A phenylalanine near the end of the target's chain lay between the two helices of the starting binder and met side chains from both. It belonged to a site made of strands rich in hydrophobic residues, bordered by loops carrying asparagine and aspartate. The target was a Bacteroidota protein annotated as Outer membrane insertion C-signal, and the binder was a 66-residue minibinder.

Target sequence: MKKIVLLAFFGLFSLTVFSQTTITFHQSNLPFIGVNYQFGERFIPEFRVGTDSYFENMSAELAANYIFKKTDRFEFYGGAGLRVRSFDGVVVPIGLNIYPFEQKDFGFHIEGAPIIGFNDDSIFRGSFGLRYRFVKN

Starting binder: MKKIKKFLLKLLQIASIINQFVYKEQKKKYKKKKKKKDKKKFEKLIKNTKKTLKLIKKLKIIVKKF

Predicted starting complex, target first:
Amino acid sequence: MKKIVLLAFFGLFSLTVFSQTTITFHQSNLPFIGVNYQFGERFIPEFRVGTDSYFENMSAELAANYIFKKTDRFEFYGGAGLRVRSFDGVVVPIGLNIYPFEQKDFGFHIEGAPIIGFNDDSIFRGSFGLRYRFVKN
Amino acid sequence: MKKIKKFLLKLLQIASIINQFVYKEQKKKYKKKKKKKDKKKFEKLIKNTKKTLKLIKKLKIIVKKF
Repeated sequence: MKKIVLLAFFGLFSLTVFSQTTITFHQSNLPFIGVNYQFGERFIPEFRVGTDSYFENMSAELAANYIFKKTDRFEFYGGAGLRVRSFDGVVVPIGLNIYPFEQKDFGFHIEGAPIIGFNDDSIFRGSFGLRYRFVKN
Repeated sequence: MKKIKKFLLKLLQIASIINQFVYKEQKKKYKKKKKKKDKKKFEKLIKNTKKTLKLIKKLKIIVKKF
């Protein structure tokens, strides 16, 4: 009862707050897509999945990004994350979200991220791409 | 229009600089690799970086035509 009721409550609560959800697409040396949720104005945890053609070992990454500086059109962020499977290690994303239009649904991003390897070599990841923020109300 | 064009070109240039740095660093590590398996991993990374830089170049051309 307790755990099932808690999960049901969380599920219902999540439906009311998904308007801060963003889908991201990153062209990169290690390409990925992601889904994130913005808590408050600045905290953006993101789940990322590699889209490289090496399907036998799909990589996953969980990043916690924080917006250090905001302007009307820019969000400068930095964060830390963990990547598993291919090029596993600690990821340190540093990037820029860009919303050049009045509508803030659609945007761009540019990110650089050193990956400090656990098993593979440490590398740098560079990415840029598109983002779409779901807005309800 | 010209403000947005200049803005987009600047963003693409920043993306290009980051990925050129990534390209250089990957080539450094590739030259040090002896095992074929390790070399293949870096060849894939380098190939993807070249695709990324090529896309940035194409997008710059498209934006300049506006």

That phenylalanine was the target's Phe128. The binder's first helix also ran across the target's Ile98, Ile110 and Phe124, while its second reached Gln27, Asn29, Asp52 and Phe87. All structures and binding outcomes here were computed, not measured. Each step edited the parent, meaning the best design up to that point.

## Step 1: N48Q+T52R

With N48Q+T52R, predicted binding was much weaker. On the second helix, the binder's Asn48 had hydrogen-bonded to the target's Asp52 and Asn29 backbone, and the longer glutamine made neither bond. Arginine kept the binder's Thr52 bond to the target's Gln27 and added one to the Ser28 backbone, but left Phe128, as did the binder's Leu59. Short side chains seemed to fit this stretch better.

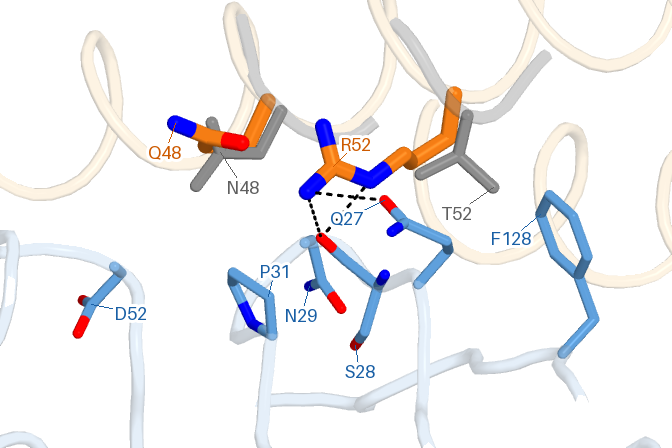
T52R and N48Q near the target's Gln27, Asn29, Asp52 and Phe128, with old side chains gray, new ones orange and target residues blue. These views use one predicted model apiece and draw its polar contacts as dashes; only those that persist from model to model count as bonds in the text.

## Step 2: I4V+I18Q+K29Y

Predicted affinity decreased with I4V+I18Q+K29Y, all in the first helix. Val4 settled against the target's Phe101, and Gln18 against Ile110 and Gly126, with a hydrogen bond to the Glu111 backbone. However, tyrosine lost the bond from the binder's Lys29 to the target's Ser122 backbone, and the binder's Glu25 left Phe124. These losses may have outweighed the gains.

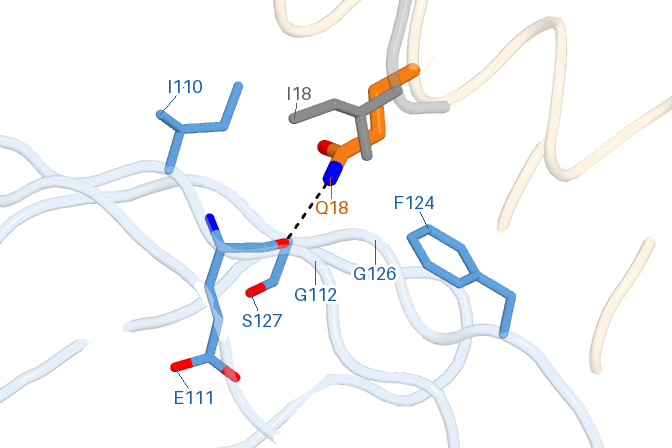
I18Q beside the target's Ile110, Glu111 and Gly126.

## Step 3: F21K+E25T+K44N

The F21K+E25T+K44N variant was predicted to bind worse. The binder's Phe21 and Glu25 had both rested on the target's Phe124, and neither replacement held it. Asn44 exchanged lysine's salt bridge to the target's Asp52 for a hydrogen bond and touched Tyr54. Uncovering the Phe124 ring was a plausible cost.

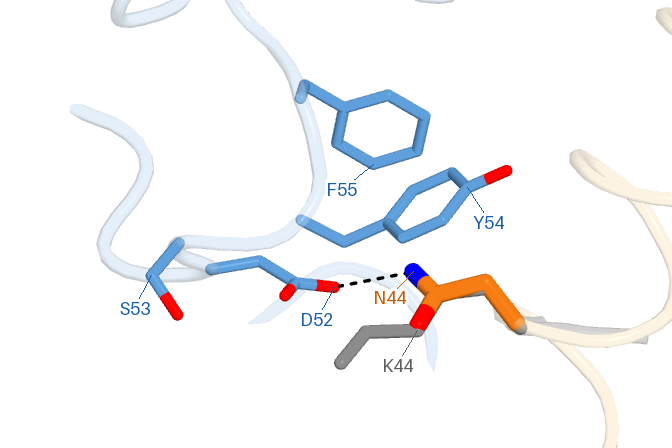
K44N beside the target's Asp52 and Tyr54.

## Step 4: K29E+T49R+L59I

K29E+T49R+L59I made the modelled interaction far weaker. The variant could not be placed reliably, so its contacts were unknown. In the parent, the binder's Lys29 bonded to the target's Ser122 backbone, Thr49 grazed Asn29, and Leu59 lay on Phe128. Glutamate at position 29 may have been unwelcome near the target's acidic Asp120 and Asp121.

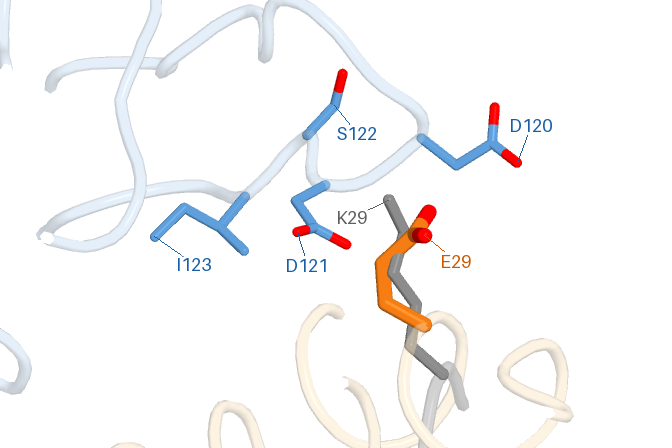
K29E and the target's Asp120, Asp121, Ser122 and Ile123.

## Step 5: F7I+N19F

The design carrying F7I+N19F was predicted to bind better and became the parent. In the first helix, Asn19 had only brushed the target's Gly126 and Ser127, whereas Phe19 covered both and reached Ser28 and Phe128. Glycine has no side chain, so it can leave room for a ring to lie against a strand. The binder's Ile7 kept the target's Phe74 but gave up Ile98 and Pro100, making Phe19 the likelier contributor, although neither edit was tested alone.

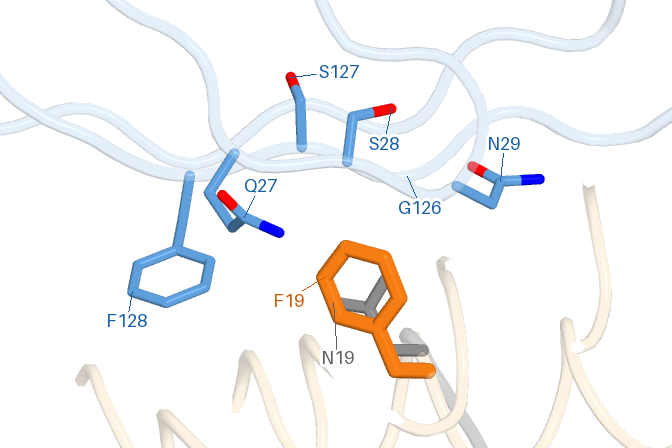
N19F among the target's Ser28, Gly126, Ser127 and Phe128.

## Step 6: I14N+I56V

I14N+I56V left predicted binding about the same, and the parent was retained. The binder's Asn14 kept little of isoleucine's contact with the target's Ile110, while Val56 still reached Phe128. Neither position appeared to need the full bulk of isoleucine.

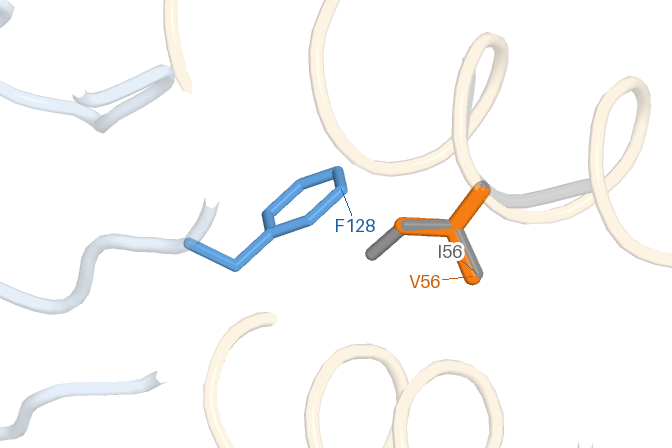
I56V beside the target's Phe128.

## Step 7: F19K+F42L+L45H

Predicted affinity fell sharply with F19K+F42L+L45H, and no dependable binding arrangement emerged. The edits removed the binder's ring over the target's Gly126 and Phe128, and altered two second-helix residues that had shared the target's Phe87 and Ile123. Putting lysine and histidine into two hydrophobic contacts at once probably hurt, but the effects could not be separated.

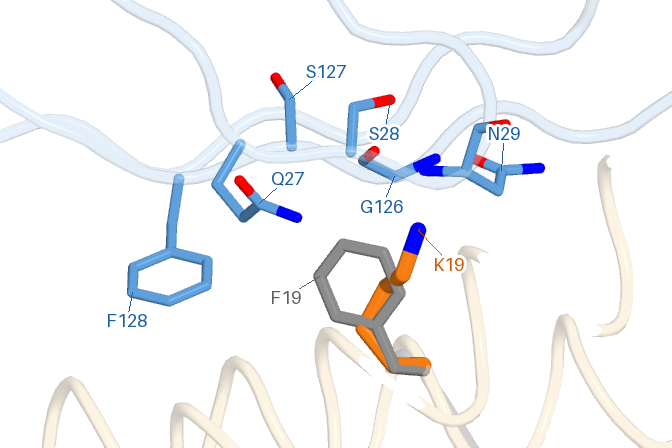
F19K near the target's Gly126 and Phe128, with the variant superimposed on the parent's pose.

## Step 8: L8K+K44N+T52M

After L8K+K44N+T52M, the modelled interaction got much weaker. The binder's Lys8 lost leucine's contact with the target's Phe108, and Asn44 lost the bond lysine made to the Asp52 backbone in this parent. Met52 touched more of the target but could not reproduce threonine's bond to Gln27. The binder also shifted, lifting its Leu11 and Ile14 from the target's Ile98 and Ile110.

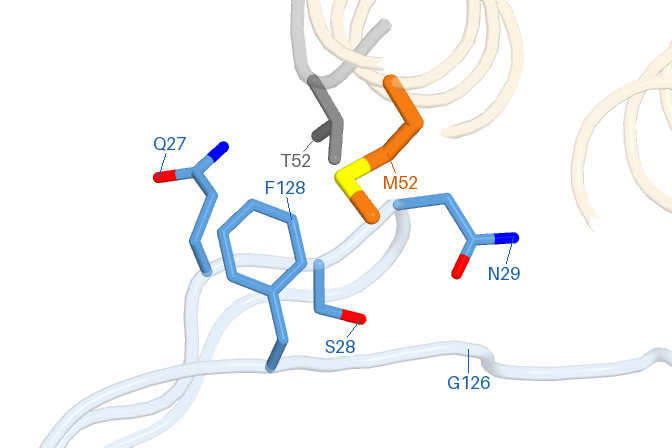
T52M near the target's Gln27, Ser28, Asn29 and Phe128.

## Step 9: I4W+V22S+L55I

The I4W+V22S+L55I design was predicted to bind far worse. Trp4 and Ile55 kept their predecessors' partners, the target's Phe101 and Gln27. The clearest change was midway along the first helix, where Val22 had fitted against the target's Asn29 and Phe124 and the smaller, polar serine scarcely reached them. The binder's Gln26 also lost its bond to that asparagine, suggesting that valine helped seat this stretch.

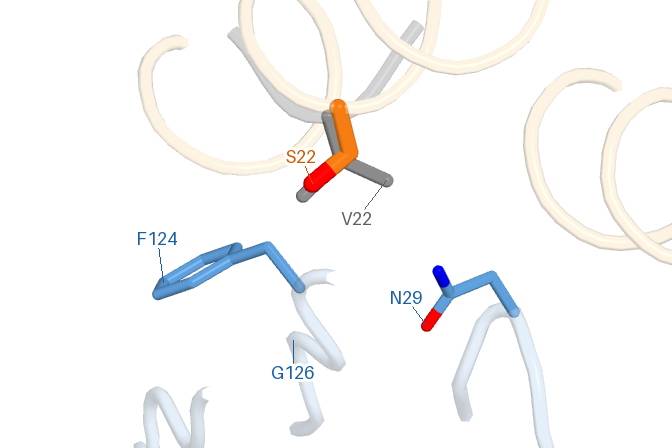
V22S beside the target's Asn29 and Phe124.

## Step 10: A15M+F19S+L59V

Predicted binding was weaker with A15M+F19S+L59V. The binder's Met15 added the target's Ile110 to alanine's contact with Phe128. Ser19, however, gave up nearly all the surface that phenylalanine had covered, and Val59 no longer held Phe128. Extra bulk at position 15 apparently could not offset two losses around the same target ring.

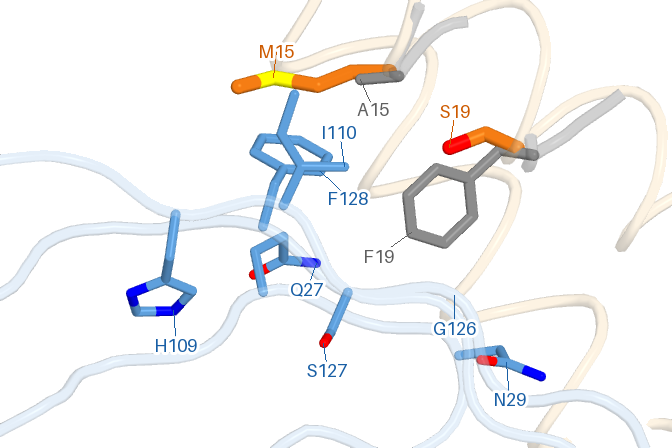
F19S and A15M near the target's Ile110, Gly126 and Phe128.

## Step 11: E25I+T52Y

E25I+T52Y caused a large decrease in predicted affinity. The binder's position 25 had no lasting target contact before or after, which pointed toward position 52. There tyrosine spread onto the target's Ser28 and Gly126 but lost threonine's bond to Gln27, and the binder's Lys44 lost its bond to the target's Asp52 backbone. The ring may have displaced the second helix.

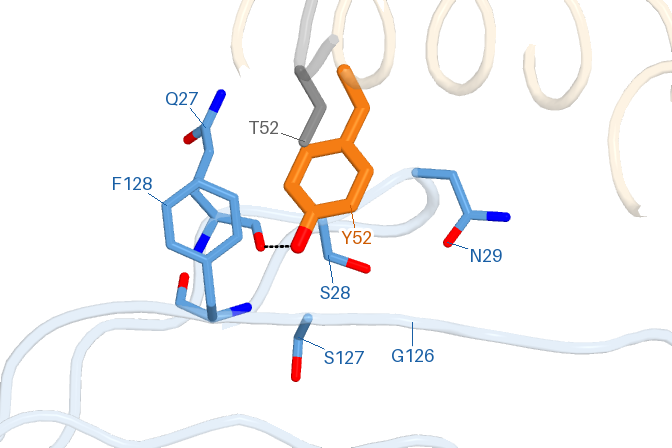
T52Y among the target's Gln27, Ser28, Gly126 and Phe128.

## Step 12: I4S+L55V

With I4S+L55V, predicted affinity was essentially unchanged, so the parent stayed. Near the binder's N-terminus, Ser4 still met the target's Phe101 and also reached Pro100. Val55 lost leucine's contact with the target's Gln27 and only grazed Phe128. Both positions seemed to tolerate smaller side chains.

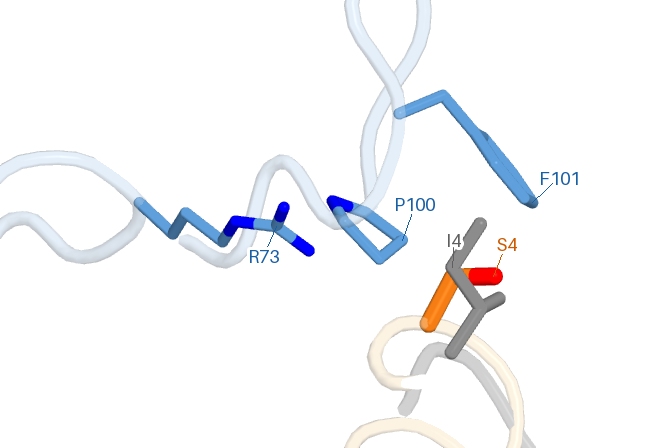
I4S beside the target's Pro100 and Phe101.

## Step 13: Q26E+I56K

The Q26E+I56K variant was predicted to bind about as well as the parent and was not kept. The binder's Glu26 preserved glutamine's hydrogen bond to the target's Asn29, as either side chain can accept one. Lys56 largely withdrew from the target's Phe128, again suggesting that this binder position contributed little.

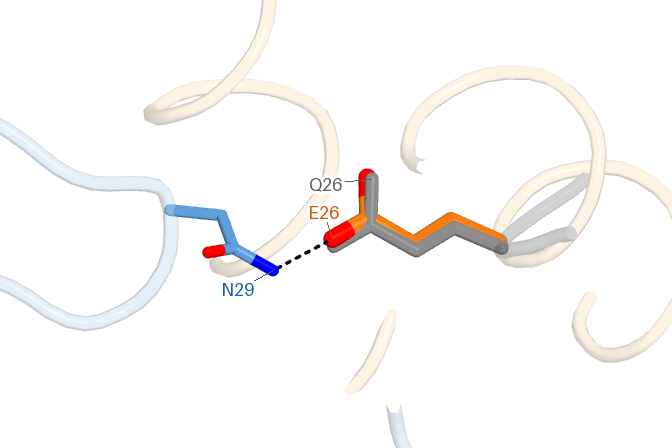
Q26E beside the target's Asn29.

## Step 14: K44D+I56M

The modelled interaction weakened greatly with K44D+I56M. The binder's Met56 remained on the target's Phe128, but Asp44 lost all of lysine's hold on the target's Asp52. Repulsion between the two carboxylates was a likely cause. Farther away, the binder's Ile4, Leu8 and Leu11 lost contacts with the target's Phe101, Phe108 and Ile98.

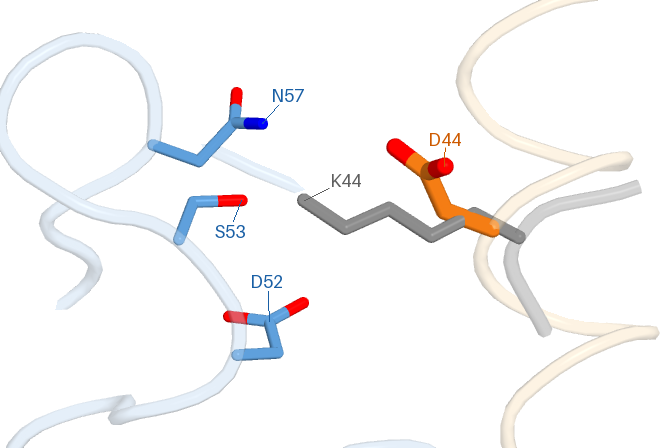
K44D near the target's Asp52, Ser53 and Asn57.

## Step 15: F19V+K29F+N48D

For F19V+K29F+N48D, predicted binding was much weaker. Val19 only skimmed the target's Gly126, leaving the ring's former surface uncovered. The binder's Phe29 could not donate lysine's hydrogen bond to the target's Ser122 backbone. Likewise, Asp48 lost asparagine's bond to the target's Asn29 backbone and brought negative charge near Asp52. Any of the three could have contributed.

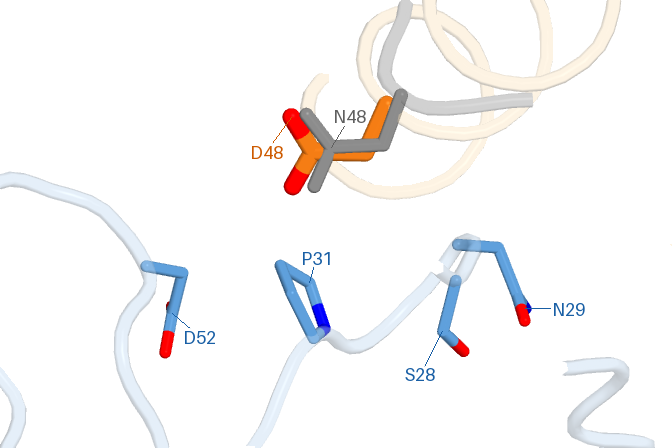
N48D near the target's Asn29, Pro31 and Asp52.

## Step 16: L12M+K29N+T49H

Predicted affinity decreased markedly with L12M+K29N+T49H. The binder's Met12 lost leucine's faint contact with the target's Phe128, and the shorter asparagine at position 29 lost the Ser122 bond. His49 gained a hydrogen bond to the target's Asn29, which threonine had hardly reached. That gain apparently did not compensate, especially as the start of the first helix also left the target's Phe101 and Phe108.

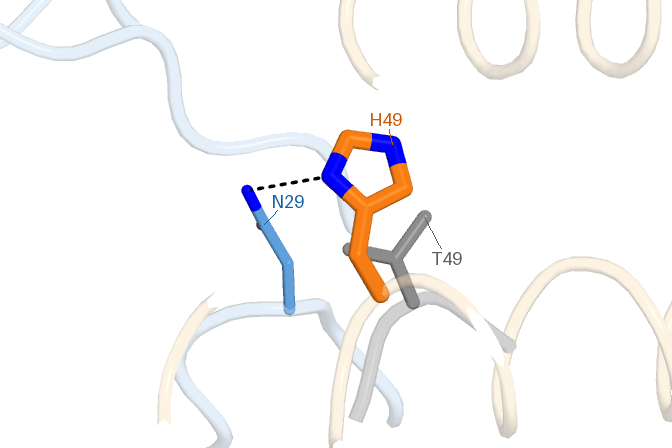
T49H beside the target's Asn29.

## Step 17: L8F+F21I+I56L

L8F+F21I+I56L was predicted to bind far worse. Although all three edits preserved hydrophobic character, Ile21 lost phenylalanine's contact with the target's Phe124. Phe8 added Ile98 to its contact with the target's Phe108, but the binder's Leu11 and Ile14 left Ile98 and Ile110. Leu56 stayed on the target's Phe128. Shape seemed to matter along the first helix as well as hydrophobicity.

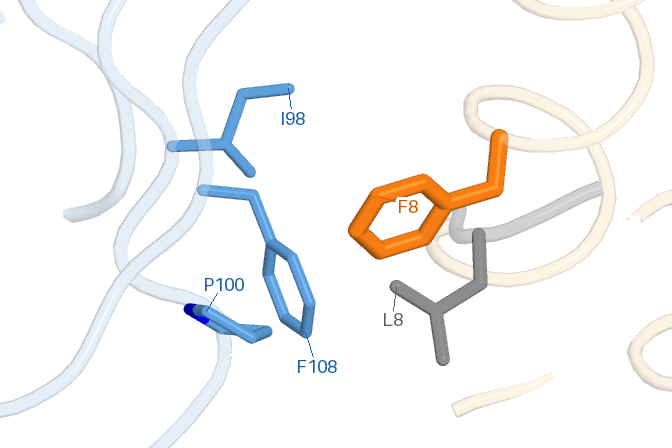
L8F near the target's Ile98, Pro100 and Phe108.

## Step 18: I18M+K41I+K44H

With I18M+K41I+K44H, predicted binding was stronger, and the edits were kept. The binder's Ile18 had only grazed the target's Ile110 and Gly126, while the longer, flexible methionine lay against both, along with Glu111 and Ser127. Ile41 kept the target's Phe87 but gave up lysine's salt bridge to Asp120. His44 hydrogen-bonded to the target's Asp52 and added contact with Tyr54. Fuller packing probably helped, though no edit could be credited individually.

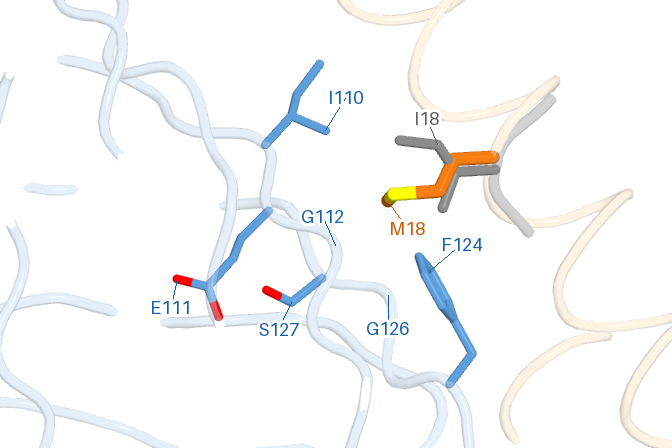
I18M among the target's Ile110, Glu111, Gly126 and Ser127.

## The resulting design

The best design overall came from step 18 and carried F7I+I18M+N19F+K41I+K44H. It was predicted to bind better than the starting binder, with a confidently modelled interface.

Final binder: MKKIKKILLKLLQIASIMFQFVYKEQKKKYKKKKKKKDKKIFEHLIKNTKKTLKLIKKLKIIVKKF

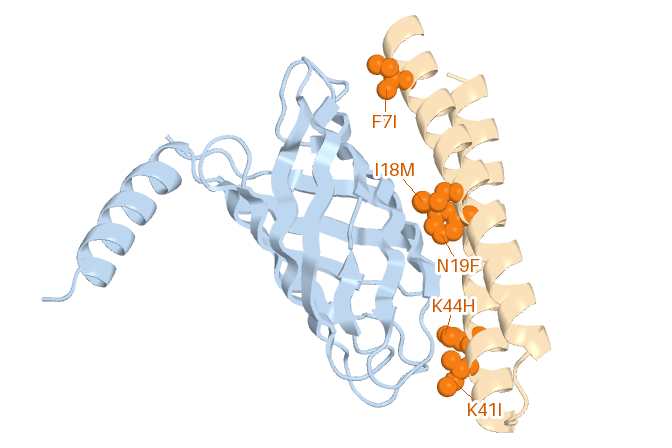
The whole final complex, with the target pale blue, the binder pale orange and side chains that differ from the start shown as orange spheres.

Because edits always came in groups, the preferences of single positions remained inferences. The predictions favored hydrophobic coverage of the target's strands by the first helix: Leu8 and Leu11 around the target's Phe108, Met18 and Phe19 over Gly126 and its neighbors, and Phe21 and Val22 on Phe124. Every variant that replaced the binder's Phe19, Phe21 or Leu8 had weaker predicted binding.

On the second helix, the predictions favored hydrophobic residues at positions 41, 42 and 45 against the target's Phe87 and Ile123, and leucine at 59 on Phe128. They also favored well-fitted hydrogen bonding: the binder's small Thr52 to the target's Gln27, Asn48 to the Asn29 backbone, histidine or lysine at 44 to Asp52, and, from the first helix, Lys29 to the Ser122 backbone. Binder positions 4, 14, 26, 55 and 56 accepted some changes with little predicted effect.

The predictions argued against bulky residues at binder position 52, acidic ones at 29, 44 or 48 near the target's aspartates, and small or charged replacements for the rings at 19 and 21. They favored filling loosely packed space over the strands while keeping the existing hydrogen bonds to the target's Gln27, Asn29 and Ser122.